# Designing a minibinder for a thioredoxin family protein

The target was a thioredoxin family protein from Alicyclobacillus herbarius.

Target sequence: MIRDVDEATLNFLLGSAGEGVVLFLHTPLCGTCQLERKMVNIACEALPNKPTVYGCNLNLIPHLAQAWQVTSVPCLLFWSHGKPEDRVYAFHSVMWVVENLHRWLLGSELTFSTTEK

Starting binder sequence: NKEIKKKAKKLGEKLIAEAEKSGDPKKVLKDNKDKMKDLAKEIVKEYKKYPYVFTVSSKKGYMLSIIKEGNEVFFLLYDKNTKMSAAEFTIDLN

This is the structural model for those sequences.
Amino acid sequence: MIRDVDEATLNFLLGSAGEGVVLFLHTPLCGTCQLERKMVNIACEALPNKPTVYGCNLNLIPHLAQAWQVTSVPCLLFWSHGKPEDRVYAFHSVMWVVENLHRWLLGSELTFSTTEK
Amino acid sequence: NKEIKKKAKKLGEKLIAEAEKSGDPKKVLKDNKDKMKDLAKEIVKEYKKYPYVFTVSSKKGYMLSIIKEGNEVFFLLYDKNTKMSAAEFTIDLN
């Protein structure tokens, strides 16, 4: 589930998140962010740990956006070990979001090798 | 809407129970592919415009997530103890 947070809450989370945290970076002028937000919420519900993803308006944290070299929104960013460890800008599908969250938060990859038409 | 959720819950509970009994969740999904395809067709028809997710859980061992996106429906069976995927199966209605 996405939970939107302000800068103060974000700084607390980053200061206390030893295992890592996932951020959904957006702005109010982002035309596709509502679709991608829905994709992230579905992906979180599909995972066994039902993780929280923290929504951050980049207009409210411009120095962090610059320091993290965020080049586009929406951005899904994995923050771990005191730094941005990975990030993605293209939200190809719900399953792609599931695969990234699974890899970042559960430490393994999903393999979809069985398909029925 | 309520009927599809009831069908998803019923099939999901069946798949979980079979996986718990057999210890072979990949085979369970493969053996039930026709029932999974029937449910997938109903889900795609009902939720045409938007992706959707159903979750079904047992107390003991598994959680099933059924994820619809476009004309594809993904069945993900997770082991709740390890939080690892135990089986994955896709119904592609394109």

All structures and binding outcomes here came from computational prediction, and none was measured.

## Trial 1: Met36Gln, Pro51Met, Thr55Ser

Following Met36Gln, Pro51Met and Thr55Ser, predicted binding was greatly reduced. In the starting design, which served as the parent sequence, Pro51 rested against target Ile42 and Val94, and Thr55 against target Glu45. The mutant docked elsewhere, with Met51 on target Leu58 and the Val70 to Val73 stretch, and Ser55 hydrogen-bonded to the backbone of target Asn59. Binder position 36 made no stable contact in either form.

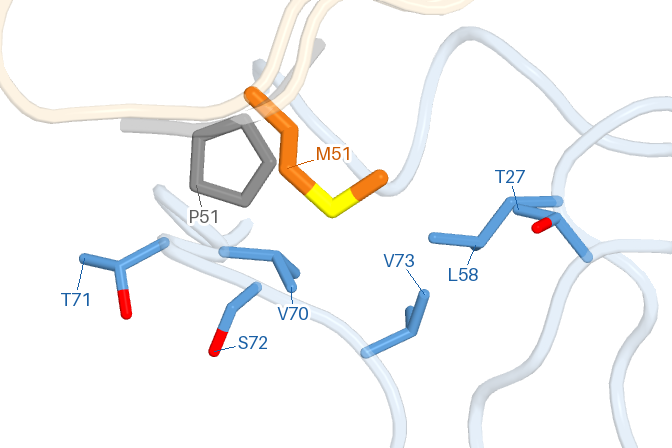
Pro51Met near target Leu58 and Val70 to Val73, with the old binder overlaid on the new pose, the old side chain gray, the new one orange and target residues blue. The close-ups each come from a single predicted structure, whose polar contacts are dashed; some don't hold up in repeat predictions, and the text doesn't count them.

## Trial 2: Pro51Met

When Pro51Met was introduced alone, the prediction was far looser binding. Met51 again left target Ile42 and Val94 for the patch around Leu58 and Val70. This first-strand mutation was therefore enough to displace the starting design, which remained the parent sequence.

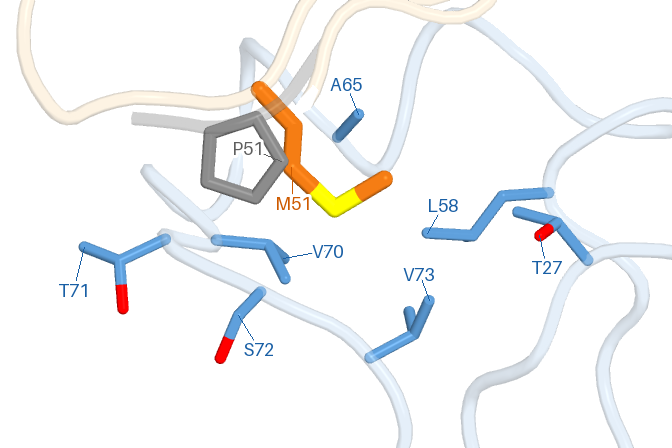
Pro51Met near target Leu58 and Val70 to Val73, with the old binder overlaid on the new pose.

## Trial 3: Phe74Leu, Leu76Tyr, Lys83Leu

Predicted binding with Phe74Leu, Leu76Tyr and Lys83Leu worsened sharply. Phe74 and Leu76, on the binder's third strand, had covered target Met95 and Phe112, while Lys83 had touched target Pro48. The mutant could not be placed reliably, and no single mutation could be blamed.

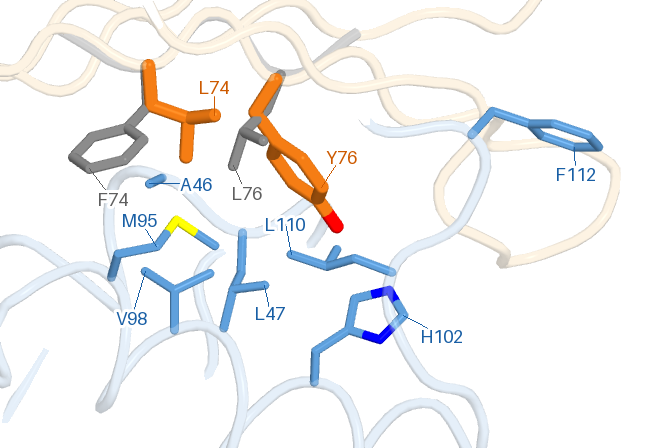
Leu76Tyr and Phe74Leu with target Met95, Val98 and Phe112.

## Trial 4: Met63Ile

Following Met63Ile, predicted binding was essentially unaltered. Isoleucine kept methionine's contact with target Pro48, suggesting that either hydrophobic shape suited this second-strand position, although binder Thr55 lost target Glu45. The parent sequence was retained.

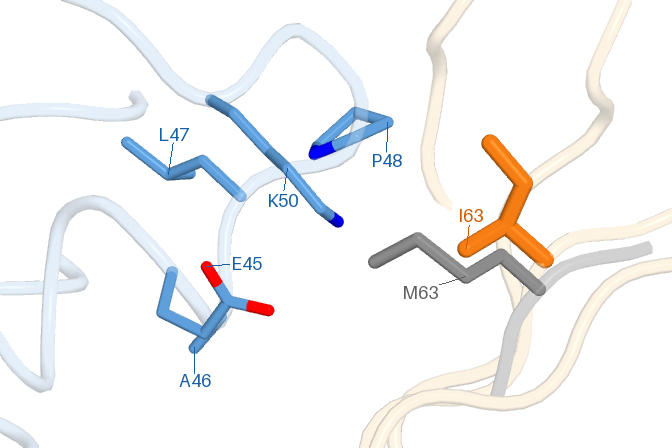
Met63Ile with target Ala46, Leu47 and Pro48.

## Trial 5: Pro51Val, Phe74Met, Tyr78His

Introducing Pro51Val, Phe74Met and Tyr78His gave much looser predicted binding, with no dependable docking arrangement. Pro51 had met target Ile42 and Val94, Phe74 target Met95 and Phe112, and Tyr78 target Pro48 and His102. Reshaping these largely nonpolar contacts together may have cost too much fit.

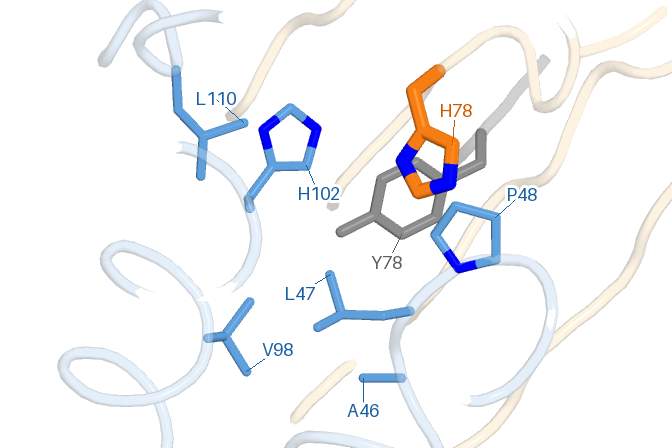
Tyr78His with target Pro48 and His102.

## Trial 6: Tyr47Ile, Pro51Met, Glu88Arg

Predicted binding with Tyr47Ile, Pro51Met and Glu88Arg improved greatly, and this became the parent sequence. Met51 now stayed on target Ile42 and Val94 and also reached Lys38 and Met39. On the binder's fourth strand, Glu88 had touched target Phe112, whereas Arg88 formed a salt bridge with target Glu99, lay against Met95 and Ser113, and paired its backbone with Thr114. Binder loop position 47 made no stable contact before or after.

Some contacts were lost, including those of binder Phe74 and Leu76 with target Phe112. Since Pro51Met alone had displaced the binder, its effect evidently depended on the accompanying mutations, but none could be credited individually.

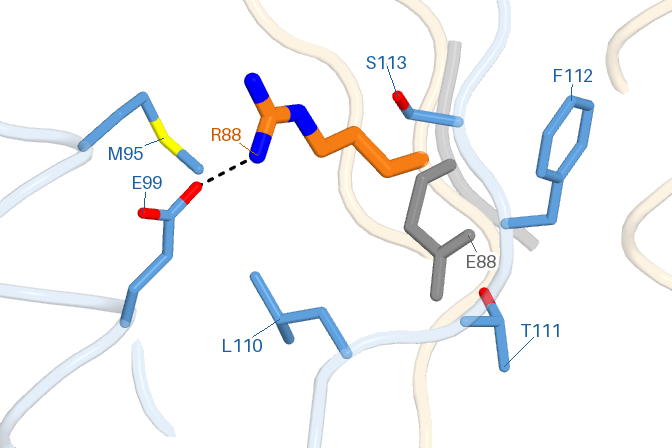
Glu88Arg with target Met95, Glu99 and Ser113.

## Trial 7: Val53Tyr, Thr55Ser, Thr90Leu

Following Val53Tyr, Thr55Ser and Thr90Leu, predicted binding was greatly reduced, and no credible pose emerged. Val53 had nestled among target Ile42, Glu45 and Ala46, Thr55 had hydrogen-bonded to target Glu45, and Thr90 had paired with the backbone of target Thr114 and Glu116. Tyrosine may have been too bulky for valine's place against the helix, though it was not tested alone.

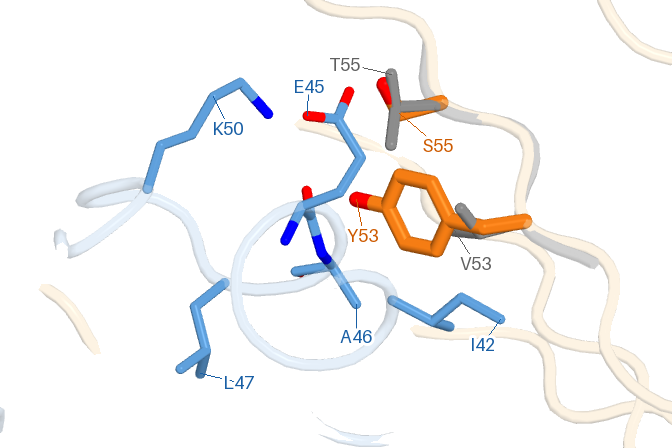
Val53Tyr and Thr55Ser near target Ile42, Glu45 and Ala46, with the variant overlaid on the earlier pose.

## Trial 8: Ser65Gln

When Ser65Gln was introduced, the prediction was far looser binding. Like serine, glutamine touched target Ala46 and hydrogen-bonded to its backbone. However, binder Thr55 lost target Glu45 and binder Met63 lost target Ala46. The longer side chain probably held the binder's sheet away from the target helix.

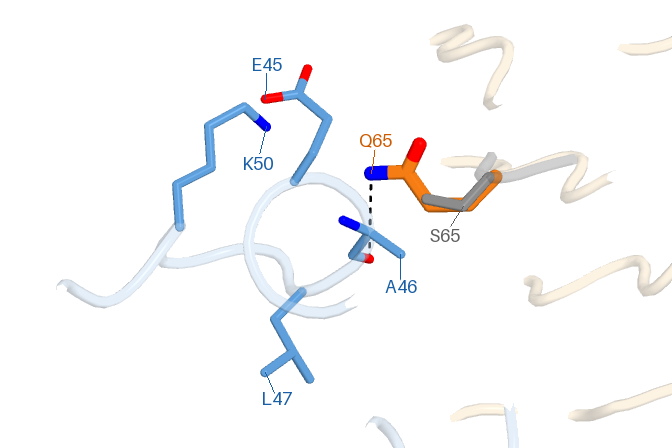
Ser65Gln with target Glu45, Ala46 and Leu47.

## Trial 9: Ser65Asp, Met84Lys, Asp92Met

Predicted binding with Ser65Asp, Met84Lys and Asp92Met worsened sharply, leaving the docking uncertain. Ser65 had hydrogen-bonded to the backbone of target Ala46, Met84 had made a backbone hydrogen bond to target His102, and Asp92 had formed a salt bridge with target Lys117. Charged aspartate cannot donate a hydrogen bond to a backbone carbonyl as serine can, which offered one possible explanation.

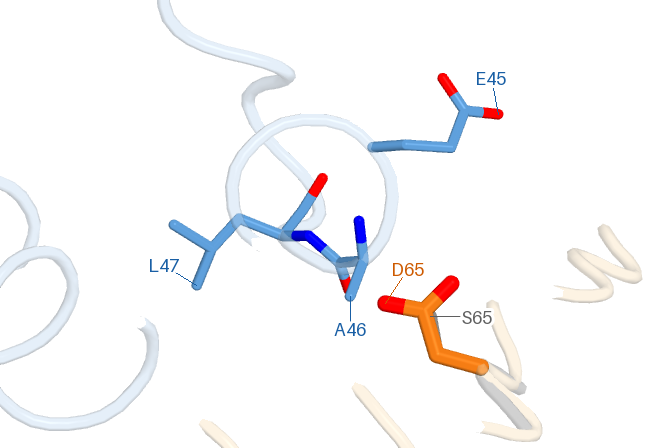
Ser65Asp near target Ala46, with the variant overlaid on the earlier pose.

## Trial 10: Tyr52Ser

Following Tyr52Ser, predicted binding was about the same, and the parent sequence stood. Both residues only grazed target Ile42, so the aromatic ring apparently added little at the interface. Binder Thr55 lost its hydrogen bond to target Glu45 without evident cost.

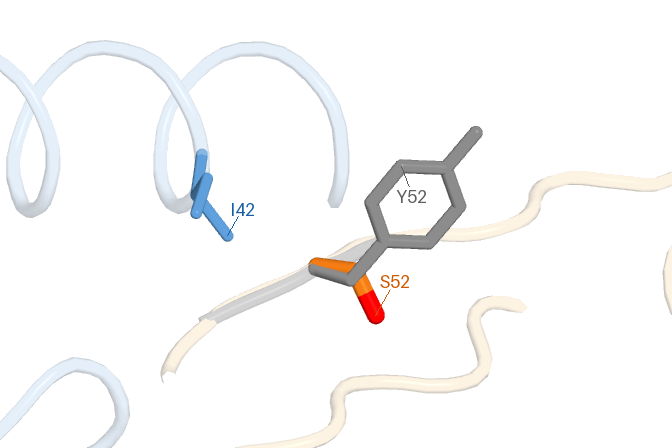
Tyr52Ser with target Ile42.

## Trial 11: Met63Tyr

Introducing Met63Tyr gave steady predicted binding and was not carried forward. Tyrosine kept methionine's contacts with target Ala46, Leu47 and Pro48, reached Lys50, and hydrogen-bonded to the backbone of Glu45. Losses elsewhere, including binder Met51 on target Ile42, may have offset these gains.

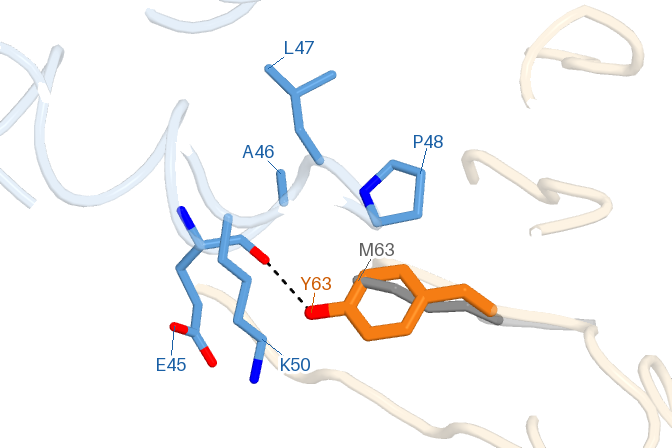
Met63Tyr with target Glu45, Pro48 and Lys50.

## Trial 12: Glu69Lys, Ser85Leu, Asp92Ser

Predicted binding with Glu69Lys, Ser85Leu and Asp92Ser worsened greatly. Glu69 had touched target Ser93 and hydrogen-bonded to the backbone of Val94, whereas Lys69 merely leaned on Val94. Leu85 met target Phe112 where serine had met Thr111, and Ser92 gave up aspartate's backbone pairing with target Glu116 and salt bridge with Lys117. A carboxylate can accept a hydrogen bond from a backbone amide and lysine's amine cannot, making the charge reversal a plausible but unproven cause.

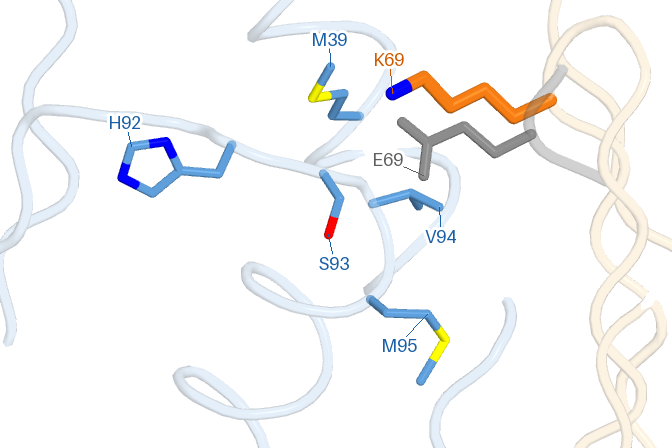
Glu69Lys with target Ser93, Val94 and Met95.

## Trial 13: Lys26Phe

Following Lys26Phe, predicted binding was effectively unaltered, so the parent sequence stayed. From the binder's second helix, phenylalanine kept lysine's contact with target Phe112 and added Thr111. Binder Asp92 lost its salt bridge with target Lys117, and the exchange brought no net benefit.

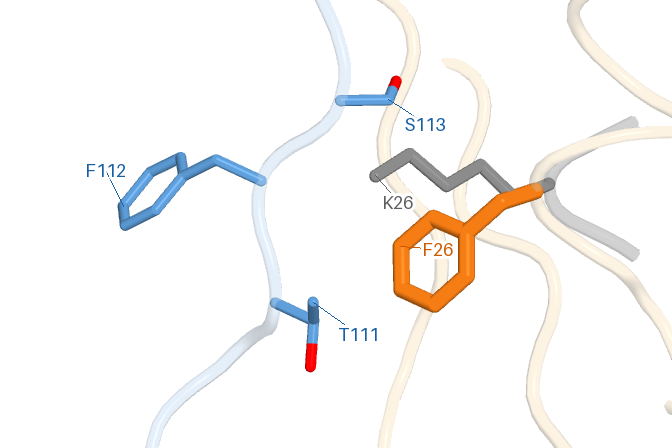
Lys26Phe with target Thr111 and Phe112.

## Trial 14: Lys26Glu, Ala86Leu, Arg88Glu

When Lys26Glu, Ala86Leu and Arg88Glu were introduced, predicted binding remained steady, and they were not adopted. Glu26 left target Phe112, Leu86 lost alanine's backbone hydrogen bond to target Thr111, and both only brushed Thr111. Glu88 lost the salt bridge with target Glu99 but kept the backbone pairing with Thr114. That salt bridge thus appeared dispensable, although new contacts, such as binder Lys83 on target Pro48, may have compensated.

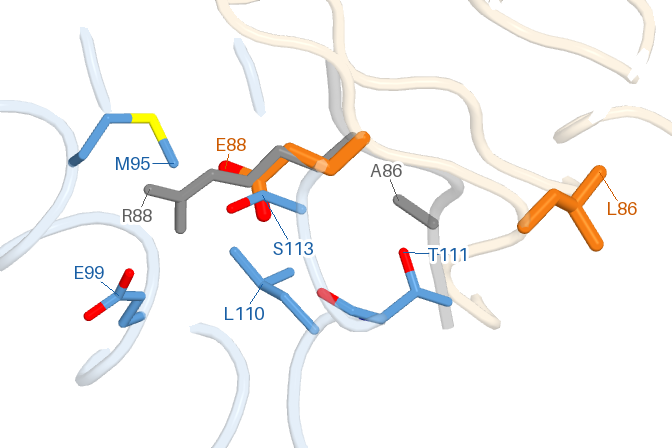
Arg88Glu and Ala86Leu with target Glu99, Thr111 and Ser113.

## Trial 15: Thr82Gly

Predicted binding with Thr82Gly improved, and this became the parent sequence. Threonine had made no stable contact, whereas the glycine backbone hydrogen-bonded to target His102. Binder Tyr78 also gained packing and a hydrogen bond with target Ala46, while a few contacts lapsed, including binder Met51 on target Ile42. Glycine's conformational freedom may have let the fourth strand settle more favorably.

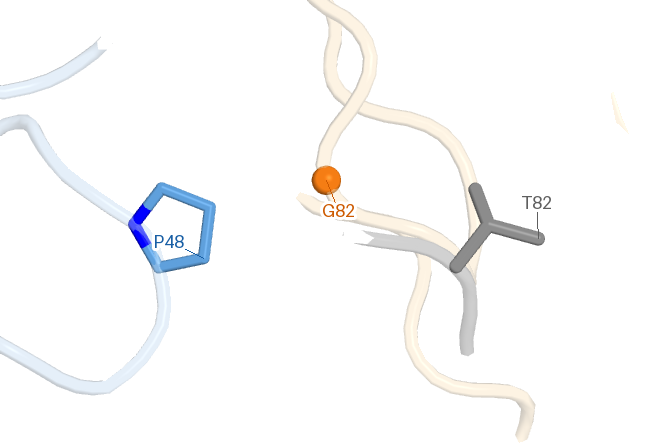
Thr82Gly with target Pro48, with the old binder overlaid on the new pose.

## Trial 16: Lys33Tyr

Following Lys33Tyr, predicted binding was about unchanged, and the mutation was set aside. Lysine, on the second helix, had touched target Thr115, while tyrosine lay against Thr114 and hydrogen-bonded to Glu116. Binder Lys37 lost target Lys117 and binder Lys83 lost its salt bridge with target Glu109, perhaps cancelling the gain.

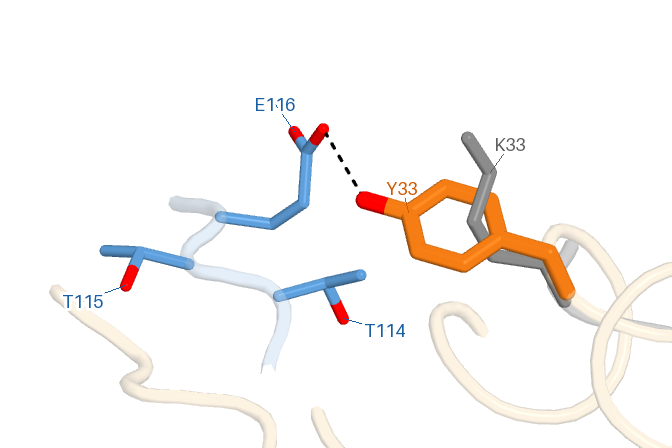
Lys33Tyr with target Thr114, Thr115 and Glu116.

## Trial 17: Phe74Ala, Lys83Glu, Met84Leu

Introducing Phe74Ala, Lys83Glu and Met84Leu gave steady predicted binding and left the parent sequence in place. Ala74 still touched target Met95, while Glu83 lost the salt bridge with target Glu109. Leu84 no longer reached target Met95 but preserved the contacts with His102 and Leu110 and the backbone pairing with Thr111. Neither the ring at binder position 74 nor the positive charge at 83 seemed essential here.

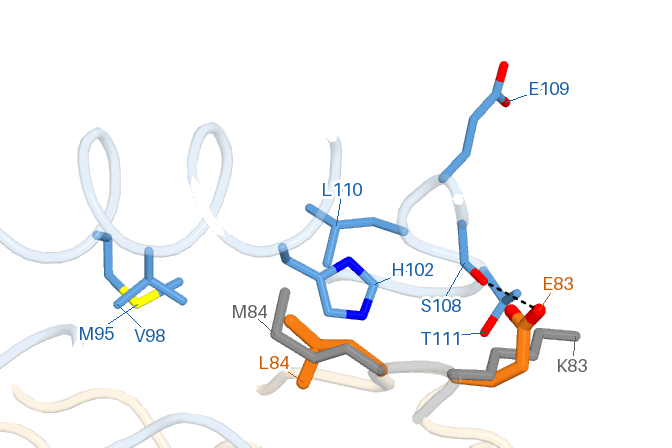
Met84Leu and Lys83Glu with target His102, Glu109, Leu110 and Thr111.

## Trial 18: Asp92Ser

Predicted binding with Asp92Ser held, and the parent sequence was kept. In this background Asp92 had no stable target contact to lose, and serine only skimmed target Lys117. The result could not fully clear this mutation in trial 12, where aspartate had still been engaged.

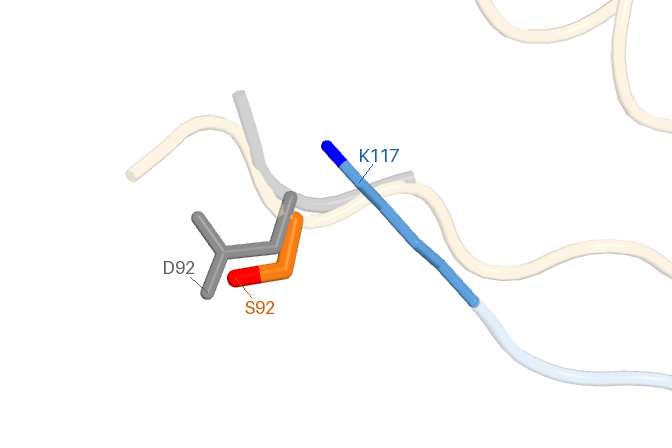
Asp92Ser with target Lys117.

## Trial 19: Thr55Ser, Ser65Ile, Met84Phe

Following Thr55Ser, Ser65Ile and Met84Phe, predicted binding was greatly reduced. Ser55 lost target Glu45, and Ile65 touched target Ala46 without serine's hydrogen bond. Phe84 kept target His102 and Leu110 but lost Met95 and the backbone pairing with Thr111. Binder Val53 and Met63 also parted from target Ala46, again suggesting crowding at position 65, though any of the mutations could have contributed.

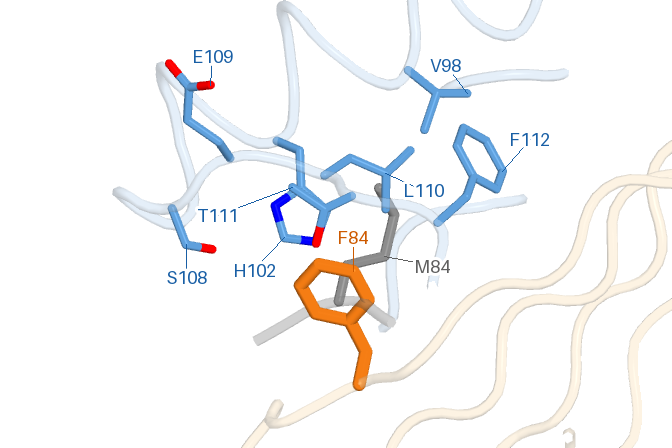
Met84Phe with target His102, Leu110 and Thr111.

## What the target wants from a binder

The best design came from trial 15 and carried Tyr47Ile, Pro51Met, Thr82Gly and Glu88Arg. Its interface was modelled with confidence, and its predicted binding far exceeded that of the starting design.

Final binder sequence: NKEIKKKAKKLGEKLIAEAEKSGDPKKVLKDNKDKMKDLAKEIVKEIKKYMYVFTVSSKKGYMLSIIKEGNEVFFLLYDKNGKMSAARFTIDLN

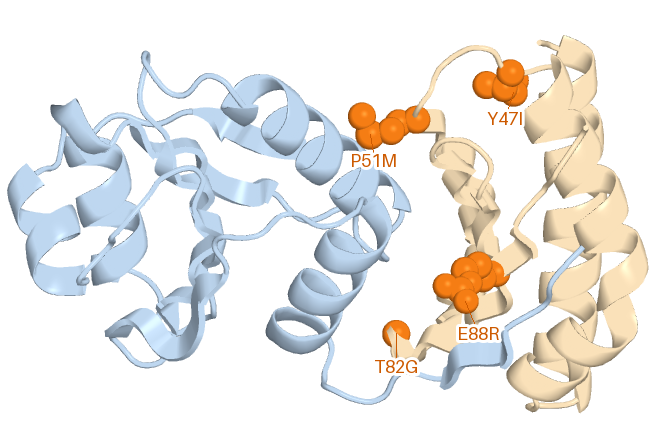
The final complex, with the target pale blue, the binder pale orange and side chains that differ from the start as orange spheres.

The predictions favored a close-fitting sheet across the target's helices. Binder Val53, Thr55, Met63, Ser65, Ile67 and Tyr78 covered the region from target Ile42 to Pro48. Small, hydrogen-bonding serine suited position 65, and every variant replacing it fared much worse, whereas position 63 accepted methionine, isoleucine or tyrosine. Around target Val94 and Met95, the favored arrangement used hydrophobic residues at binder positions 51, 67, 74 and 76, with Glu69 hydrogen-bonding to the target backbone. Met51 succeeded only alongside other mutations.

The predictions also favored pairing the binder's fourth strand with target Thr111 to Thr115, through the backbones of residues 84, 86 and 88. Glycine at binder position 82 helped, and methionine or leucine at 84 fitted against target His102 and Leu110. Charge at binder positions 83 and 88 was negotiable, and aromatic residues at 26 or 33 brought no net gain.

The clearest change to avoid was a longer side chain at binder position 65. Bulk at 53, serine at 55, tyrosine at 76, lysine at 69, and lysine or phenylalanine at 84 were also suspect, though each appeared only in combinations with poor predicted binding.